Mutating a Two-Helix Minibinder Against a Homeodomain-Like Protein

The starting design is a 70-residue minibinder whose two helices lie against a largely helical surface of its target, a homeodomain-like domain-containing protein.

Target sequence: MSKEPINVLLDIHTKLSSFPVLFREKVCEECNWSTPTFYRKMRGKDKPNPKEKGKITPALSNAEKQKIIEIMEEVYASGGEYMEKYRKVSAK

Starting binder sequence: MSTDTVLDIIYKFITDFAEKFKDKVDKFRKNLSNDDDSDTTDELFAKLIDFFMKMWKKFVEVVRKALKES

Computed backbone of the complex, before any changes:
Amino acid sequence: MSKEPINVLLDIHTKLSSFPVLFREKVCEECNWSTPTFYRKMRGKDKPNPKEKGKITPALSNAEKQKIIEIMEEVYASGGEYMEKYRKVSAK
Amino acid sequence: MSTDTVLDIIYKFITDFAEKFKDKVDKFRKNLSNDDDSDTTDELFAKLIDFFMKMWKKFVEVVRKALKES
């Protein structure tokens, strides 16, 4: 089955390209967002509060920001763990 | 570009990213814990998101270019 080398560059590209999708899916799950909501929130700017003149309505709550950062940390750690399999396979 | 060269570049990015990312996360969490101005917290968060997305995009772009040239 694994007689020939896997194309390392293709494997890395495929895996690294999947992490933004994984990040999005985890954020949507943890924040209870739909996929369209994710893109709206991540592209959104803080807006004037229509009920409180001169106030800004944040695009994300502080709880959402904390959760998103936790998910970033998790996704980054997964990427680093994945990359470790290529680091020193042939070392004696 | 050789596979080993691409791997070295990615590992260097991972190492550099980890330290800078931790610093930005620590700063954000400290501001949030210290009941700091919400404008400062929002600014740190925006910079953190931008940093993360730009660095991840760069990882993918390096590999994509290597695949195209191979």

All structures and binding effects described here come from computed models of the complex, and none has been measured.

On the binder's first helix, T3 and V6 touch target V8 and L9, I10 and I14 rest on target M83, and I14, F17 and A18 gather around target Y76. Farther along, binder F21 lies on target M72 and E73, and binder R29 forms a salt bridge with that glutamate. On the second helix, F45 sits among target L60, K65, I68 and I69, while I49 and F52 meet target M72. Binder W56 covers target L16, F19 and P20, and binder V63 and L67 lie near target L9 and H13.

Each mutant is made from, and compared with, the best design so far, called the parent. Mutations always refer to the binder.

In the models, T3V + T15K + S70Q appears inconsequential for binding. Valine is about the size of threonine and keeps its contact with target V8. The new K15 and Q70 only graze target Y76 and L9, from positions that had no steady contact before. So little changes at the interface that a tie is unsurprising, and the parent stays.

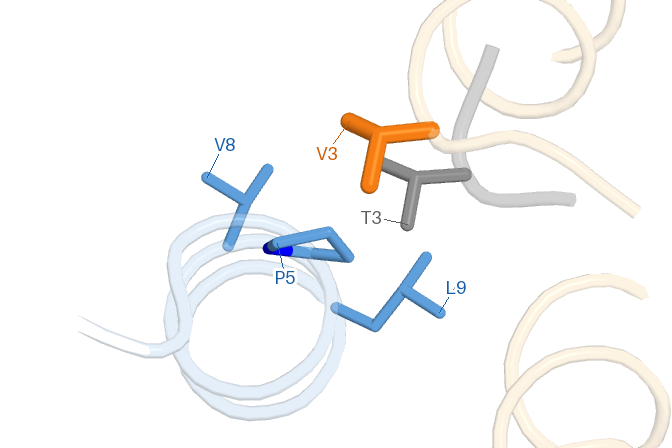
The T3V site beside target P5, V8 and L9, with the old side chain in gray, the new one in orange and target residues in blue. The close-ups each come from a single predicted structure, whose polar contacts are dashed; the text follows the consensus of the predictions, so the two can differ.

All told, the F21L + F52Y + A66L mutant is predicted to bind about as well as the parent. L21 trades target M72 and E73 for Y76. Y52 stays on target M72, hydrogen bonds to its backbone and reaches target F23, while position 66 still only brushes target L9. Elsewhere, binder Y11 gains a hydrogen bond to target E84, but binder W56 loses its hold on target L16. Gains and losses may cancel, and the mutations are not kept.

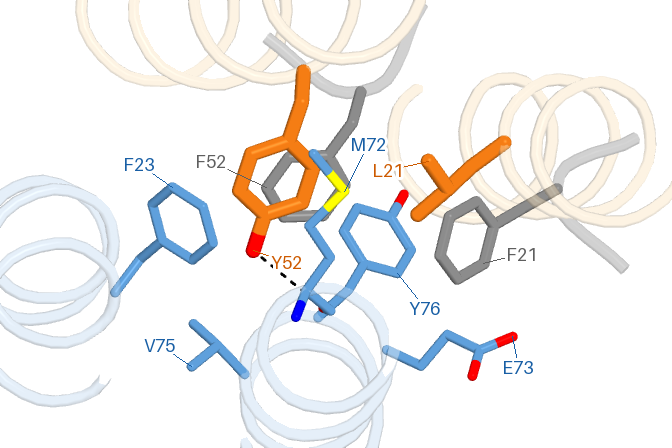
F52Y and F21L with target F23, M72, E73, V75 and Y76.

When introduced into this binder, F21Y + F52L + A66P is expected to impair binding severely. No reliable complex emerges, so explanations must rest on the parent's structure. Both phenylalanines lie on target M72, and the mutant adds a hydroxyl to one and takes the ring from the other. Proline, which lacks a backbone amide hydrogen, may also disrupt the second helix. Any of these could be responsible.

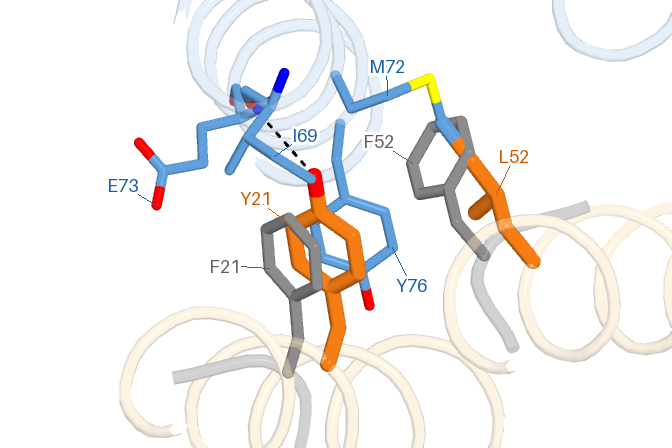
F21Y and F52L with target I69, M72, E73 and Y76.

The modelled interface after T3V + F52R + R64T is much less stable, with no dependable placement of the binder. T3V has already been tolerated, and R64 hardly touches target H13. Suspicion therefore falls on F52R, which puts a charge where a ring lay against the nonpolar target M72, although it is not tested alone.

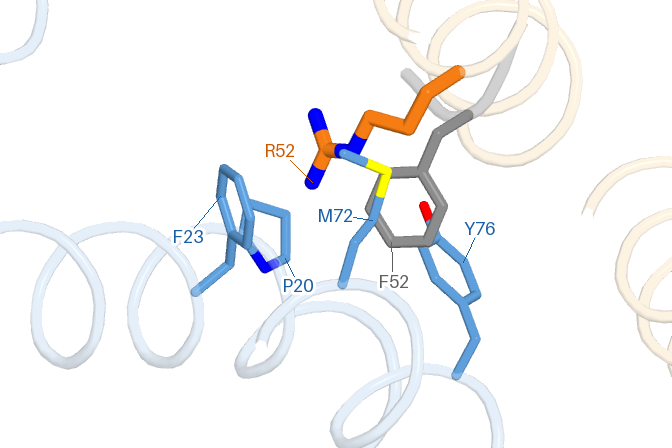
F52R with target P20, F23, M72 and Y76.

L32K + W56M + F59Q appears strongly detrimental to predicted binding. The models cannot settle on a complex. In the parent, W56 spreads over target L16, F19 and P20 and hydrogen bonds to the backbone of L16, and methionine can supply neither the broad face nor the hydrogen bond donor. The other mutations put polar groups in place of L32, which rests on target N62 and Q66, and F59, at the edge of target L16. The blame may be shared.

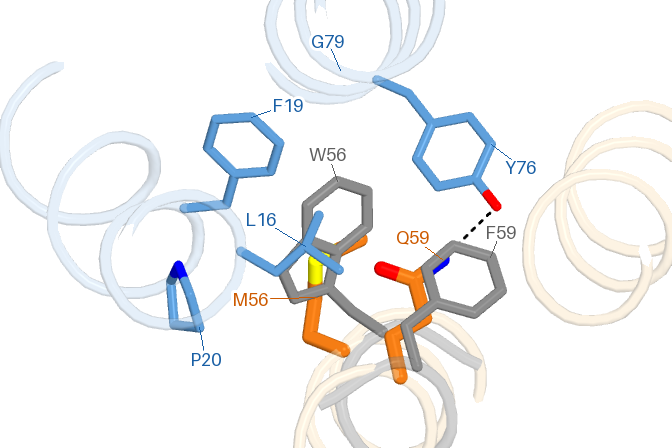
W56M and F59Q with target L16, F19, P20, Y76 and G79.

Taken together, L32Q + L48S + V63L is predicted to bind the target far more weakly. Again no trustworthy arrangement is found. Glutamine makes position 32 polar, serine shortens a side chain that touched target I69, and leucine needs more room than valine among target L9, I12 and H13. Lost packing and crowding are both possible, and this mutant cannot separate them.

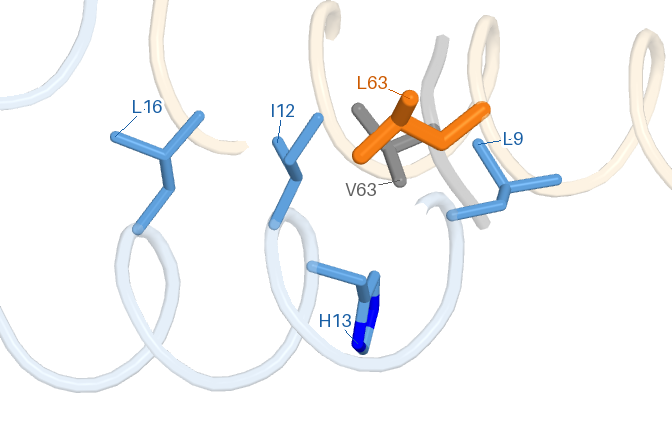
V63L with target L9, I12, H13 and L16.

Introduced alone, I10L has no appreciable effect on computed binding. Leucine lies on target M83 just as isoleucine does, and binder W56 picks up a contact with target Y76. The site seems to accept either branching pattern in a nonpolar side chain of this size. The parent is retained.

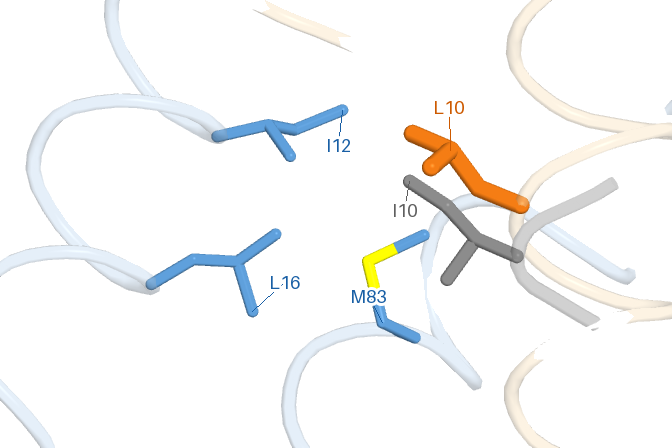
I10L with target I12, L16 and M83.

After T3W, the interface is predicted to be far less stable. This one mutation is enough to leave the binder without a convincing position. Threonine and valine both fit against target V8, so the large, rigid indole may simply lack room, though there are no new contacts to confirm this.

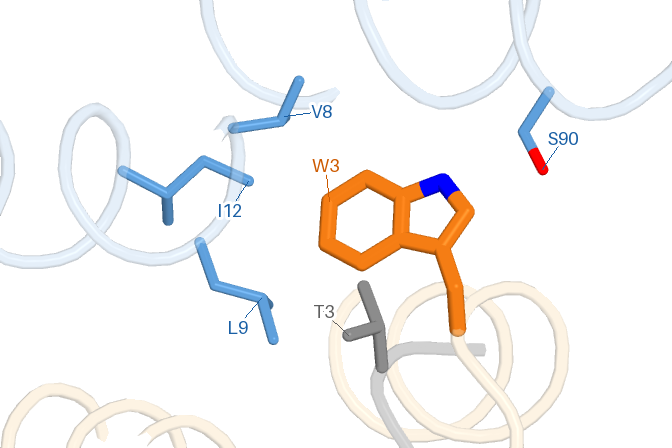
T3W with target V8, L9, I12 and S90.

F21Y + F45T + L48V appears highly detrimental to binding in the models, which yield no credible complex. Threonine is too small to replace the ring of F45 among target L60, K65, I68 and I69, and valine shortens the reach of position 48 toward I69. Thinner packing there is a likely cause. However, F21Y has now appeared in two mutants with large losses and may contribute as well.

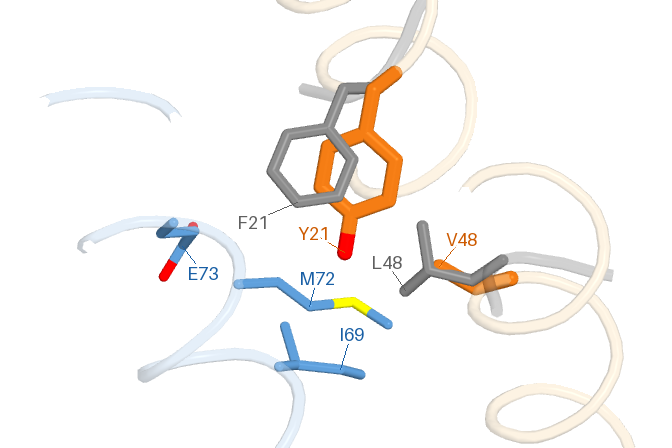
F21Y and L48V with target I69, M72 and E73, the mutant laid onto the parent's pose.

Overall, the I14H mutant is predicted to bind the target more strongly. Histidine keeps isoleucine's packing on target Y76 and M83, along with the hydrogen bond from the binder backbone to Y76. It also settles against target G80 and hydrogen bonds to the backbone at Y76 and G80. Glycine leaves the main chain of a helix exposed, which probably suits a flat, polar ring better than a purely hydrocarbon side chain. Elsewhere, binder D8 gains a salt bridge with target R87, while binder F17 leaves target Y76 and binder W56 loses its hydrogen bond. This mutant becomes the parent.

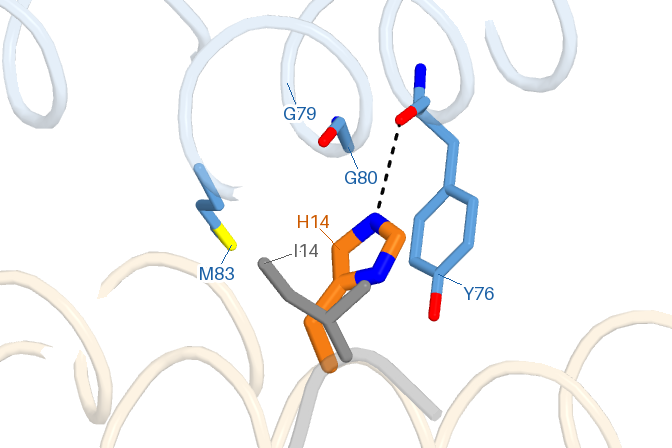
I14H with target Y76, G79, G80 and M83.

In the new parent, V6Q + H14I + F28W is expected to impair binding greatly. No reliable complex is obtained. Restoring isoleucine removes the histidine's hydrogen bonds, but the starting design formed a complex with I14, so the reversion is unlikely to be the whole explanation. Glutamine brings a polar group to target L9, and tryptophan may crowd target K65 and I69.

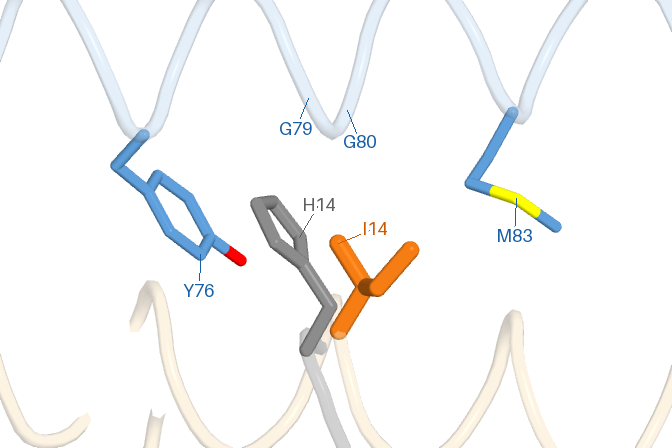
H14I with target Y76, G79, G80 and M83.

The modelled interface after I10L + F21L + L48S is more stable. L10 keeps the contacts with target L16 and M83. L21 stays on target M72 and Y76 but leaves E73, and S48 largely withdraws from target I69 and M72. Meanwhile, binder W56 regains its hydrogen bond to the backbone of target L16, and both it and binder F59 now rest on target Y76. Smaller side chains may let the helices seat better, though no single mutation can be credited. Evidently L48S can be tolerated, which points to L32Q or V63L in the earlier loss. All three mutations are carried forward.

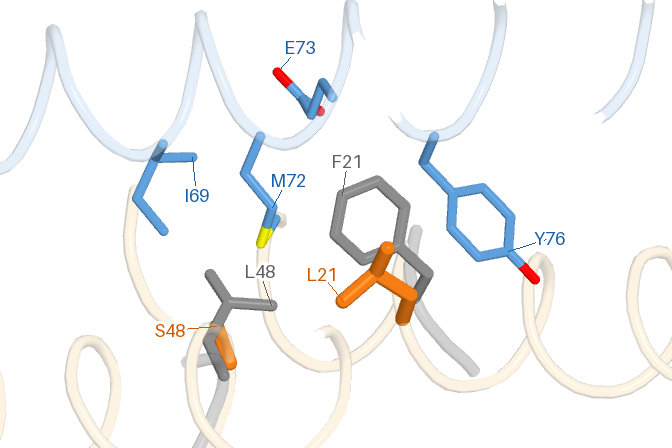
F21L and L48S with target I69, M72, E73 and Y76.

L10W appears very detrimental to computed binding. Tryptophan still touches target M83 but no longer reaches target L16. One turn along the helix, binder H14 loses its packing on target G80 and M83, and its hydrogen bond to the backbone of target Y76 gives way to one with the side chain. Since isoleucine and leucine both fit here, the bulky ring probably costs binding by displacing the histidine.

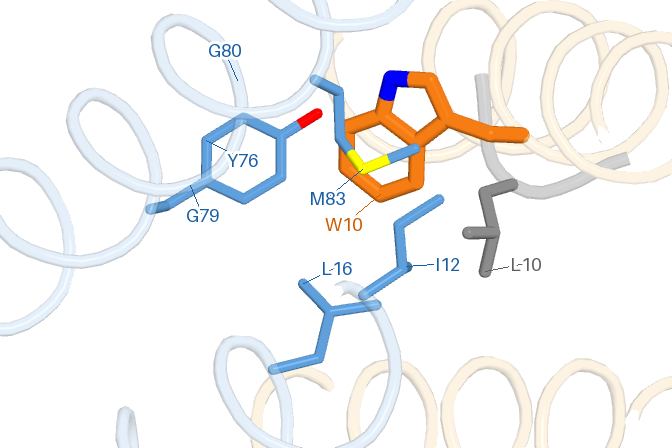
L10W with target I12, L16, Y76, G79, G80 and M83.

On balance, the L10M + A18L + F45R mutant is predicted to bind much more weakly, and its position on the target is undetermined. Arginine brings a positive charge into the largely nonpolar site of F45, next to target K65. Leucine at position 18 may crowd target Y76, while methionine is a milder change to the packing on target L16 and M83. Both replacements of F45 have accompanied large losses, which suggests, without proving, that its ring matters.

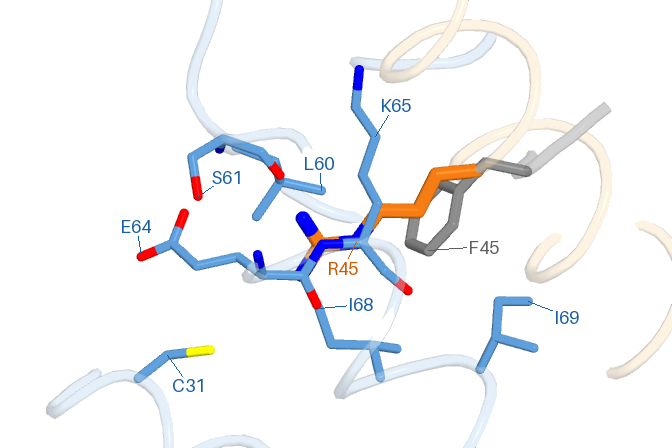
F45R with target C31, L60, S61, E64, K65, I68 and I69, the mutant laid onto the parent's pose.

When introduced together, V6M + Y11E + F52Y sharply impairs predicted binding. M6 still lies on target L9. E11 forms a salt bridge with target R87 but gives up the tyrosine's packing on target E84, whose charge it now shares. Y52 loses target V75, binder W56 loses target G79 and its hydrogen bond to target L16, and binder F59 leaves target Y76. That W56 bond also vanished in the earlier F52Y mutant, which only tied, so the other mutations or the changed parent probably matter too. A new salt bridge does not guarantee a better interface.

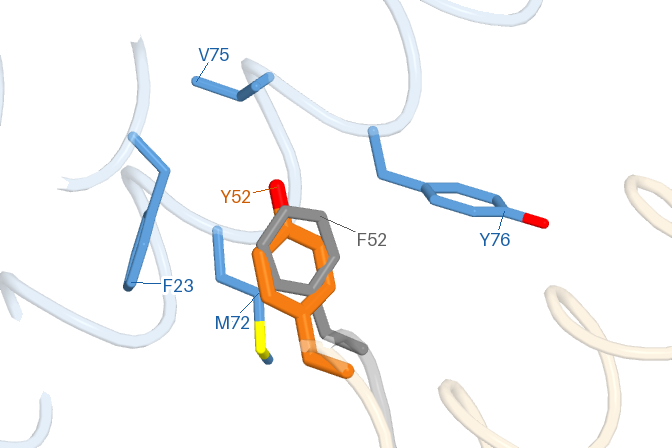
F52Y with target F23, M72, V75 and Y76.

With T3M, the modelled interface is about as stable as before. Methionine touches target V8 as threonine does. It is long but slender and flexible, so it can presumably avoid the crowding suspected for tryptophan. The mutation is not kept.

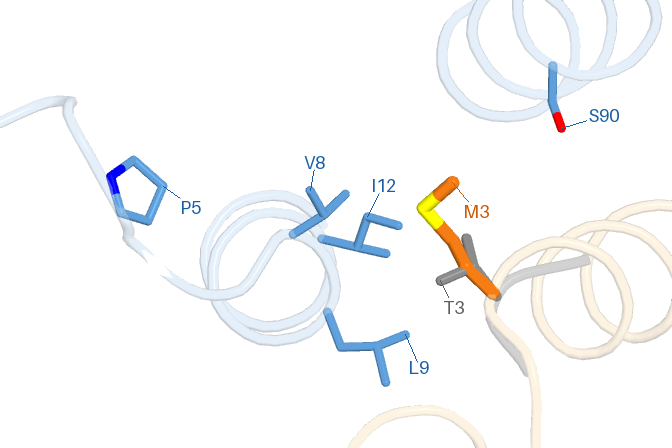
T3M with target P5, V8, L9, I12 and S90.

D4S + I49Y + D50E appears to make little difference to predicted binding. Neither S4 nor E50 has a steady contact with the target. Y49 keeps target M72 and exchanges I69 for F23 and M42. Elsewhere, binder M55 gains target Y76, but binder Y11, L21 and F52 each give up some packing. The interface seems rearranged without net benefit, and the parent stands.

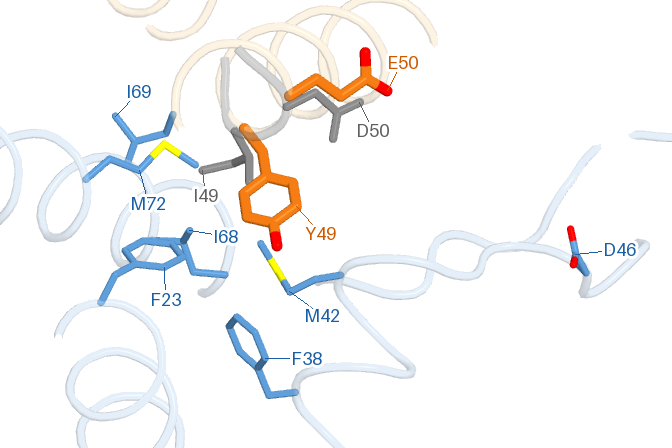
I49Y and D50E with target F23, F38, M42, D46, I68, I69 and M72.

The I49M mutant is predicted to bind the target more weakly. Methionine leaves target I69 and lies on F23, M42 and M72, the same residues that tyrosine touched, so the contacts alone do not explain the loss. One possibility is that a flexible chain fills this site less firmly than a branched side chain or a ring. Isoleucine stays.

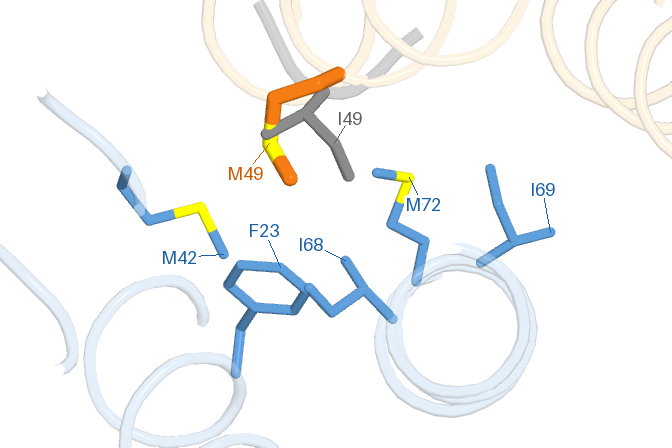
I49M with target F23, M42, I68, I69 and M72.

When introduced into the parent, L7I + D39E + M53Y improves predicted binding. I7 touches target I12, Y86 and R87 as leucine did, Y53 takes over from methionine on target F23, and position 39 remains without a steady contact. With the partners unchanged, the reason for the gain is unclear. An aromatic ring may fit F23 more closely, or glutamate may favor the helix more than aspartate, but neither is tested separately. The mutations are kept.

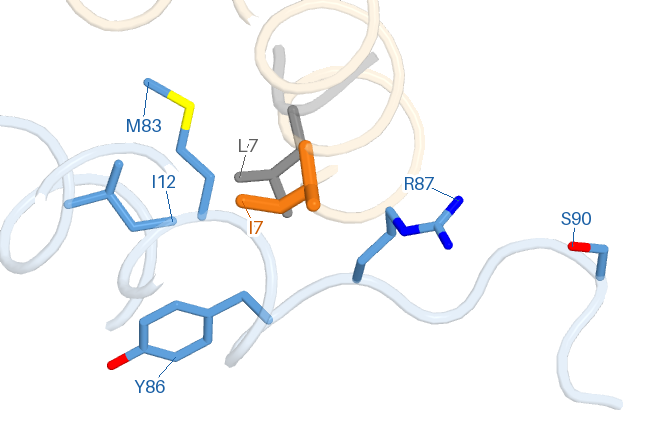
L7I with target I12, M83, Y86, R87 and S90.

This last mutant is the best design overall. It differs from the start by L7I + I10L + I14H + F21L + D39E + L48S + M53Y, has a confidently modelled interface and is predicted to bind far better.

Final binder sequence: MSTDTVIDILYKFHTDFAEKLKDKVDKFRKNLSNDDDSETTDELFAKSIDFFYKMWKKFVEVVRKALKES

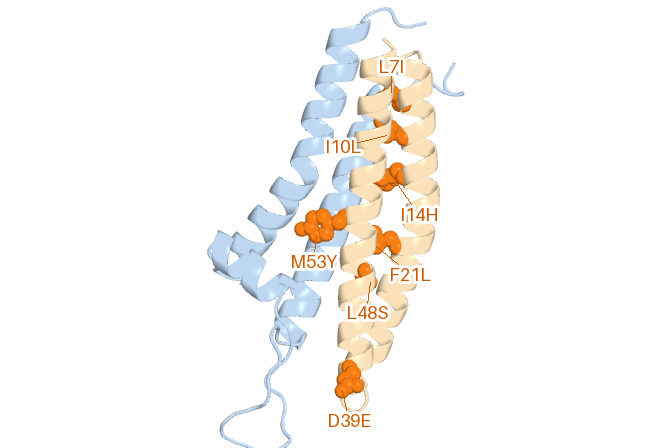
The whole final complex, with the target in pale blue, the binder in pale orange and the side chains that differ from the start as orange spheres.

For this target, the predictions favor broad nonpolar packing with a few well-placed hydrogen bonds. The clearest single gain is histidine at binder position 14, where it meets the target backbone at Y76 and G80. Beside it, position 10 suits leucine or isoleucine against target L16 and M83. The best model also has aromatic rings at binder position 45 among target L60, K65, I68 and I69, at 52 on target F23, M72 and Y76, and at 56 over target L16, F19 and P20, although the evidence for needing them comes from combined mutations. Isoleucine is preferred to methionine at position 49, and leucine at 21, serine at 48, isoleucine at 7 and tyrosine at 53 each belong to a favorable combination. Salt bridges from binder R29 to target E73 and from binder D42 to target K65 persist from the start.

The predictions argue most directly against tryptophan at binder positions 3 and 10. More tentatively, they disfavor charged or smaller side chains at 45 and 52, methionine at 56, tyrosine at 21, polar replacements for L32 and proline within the second helix.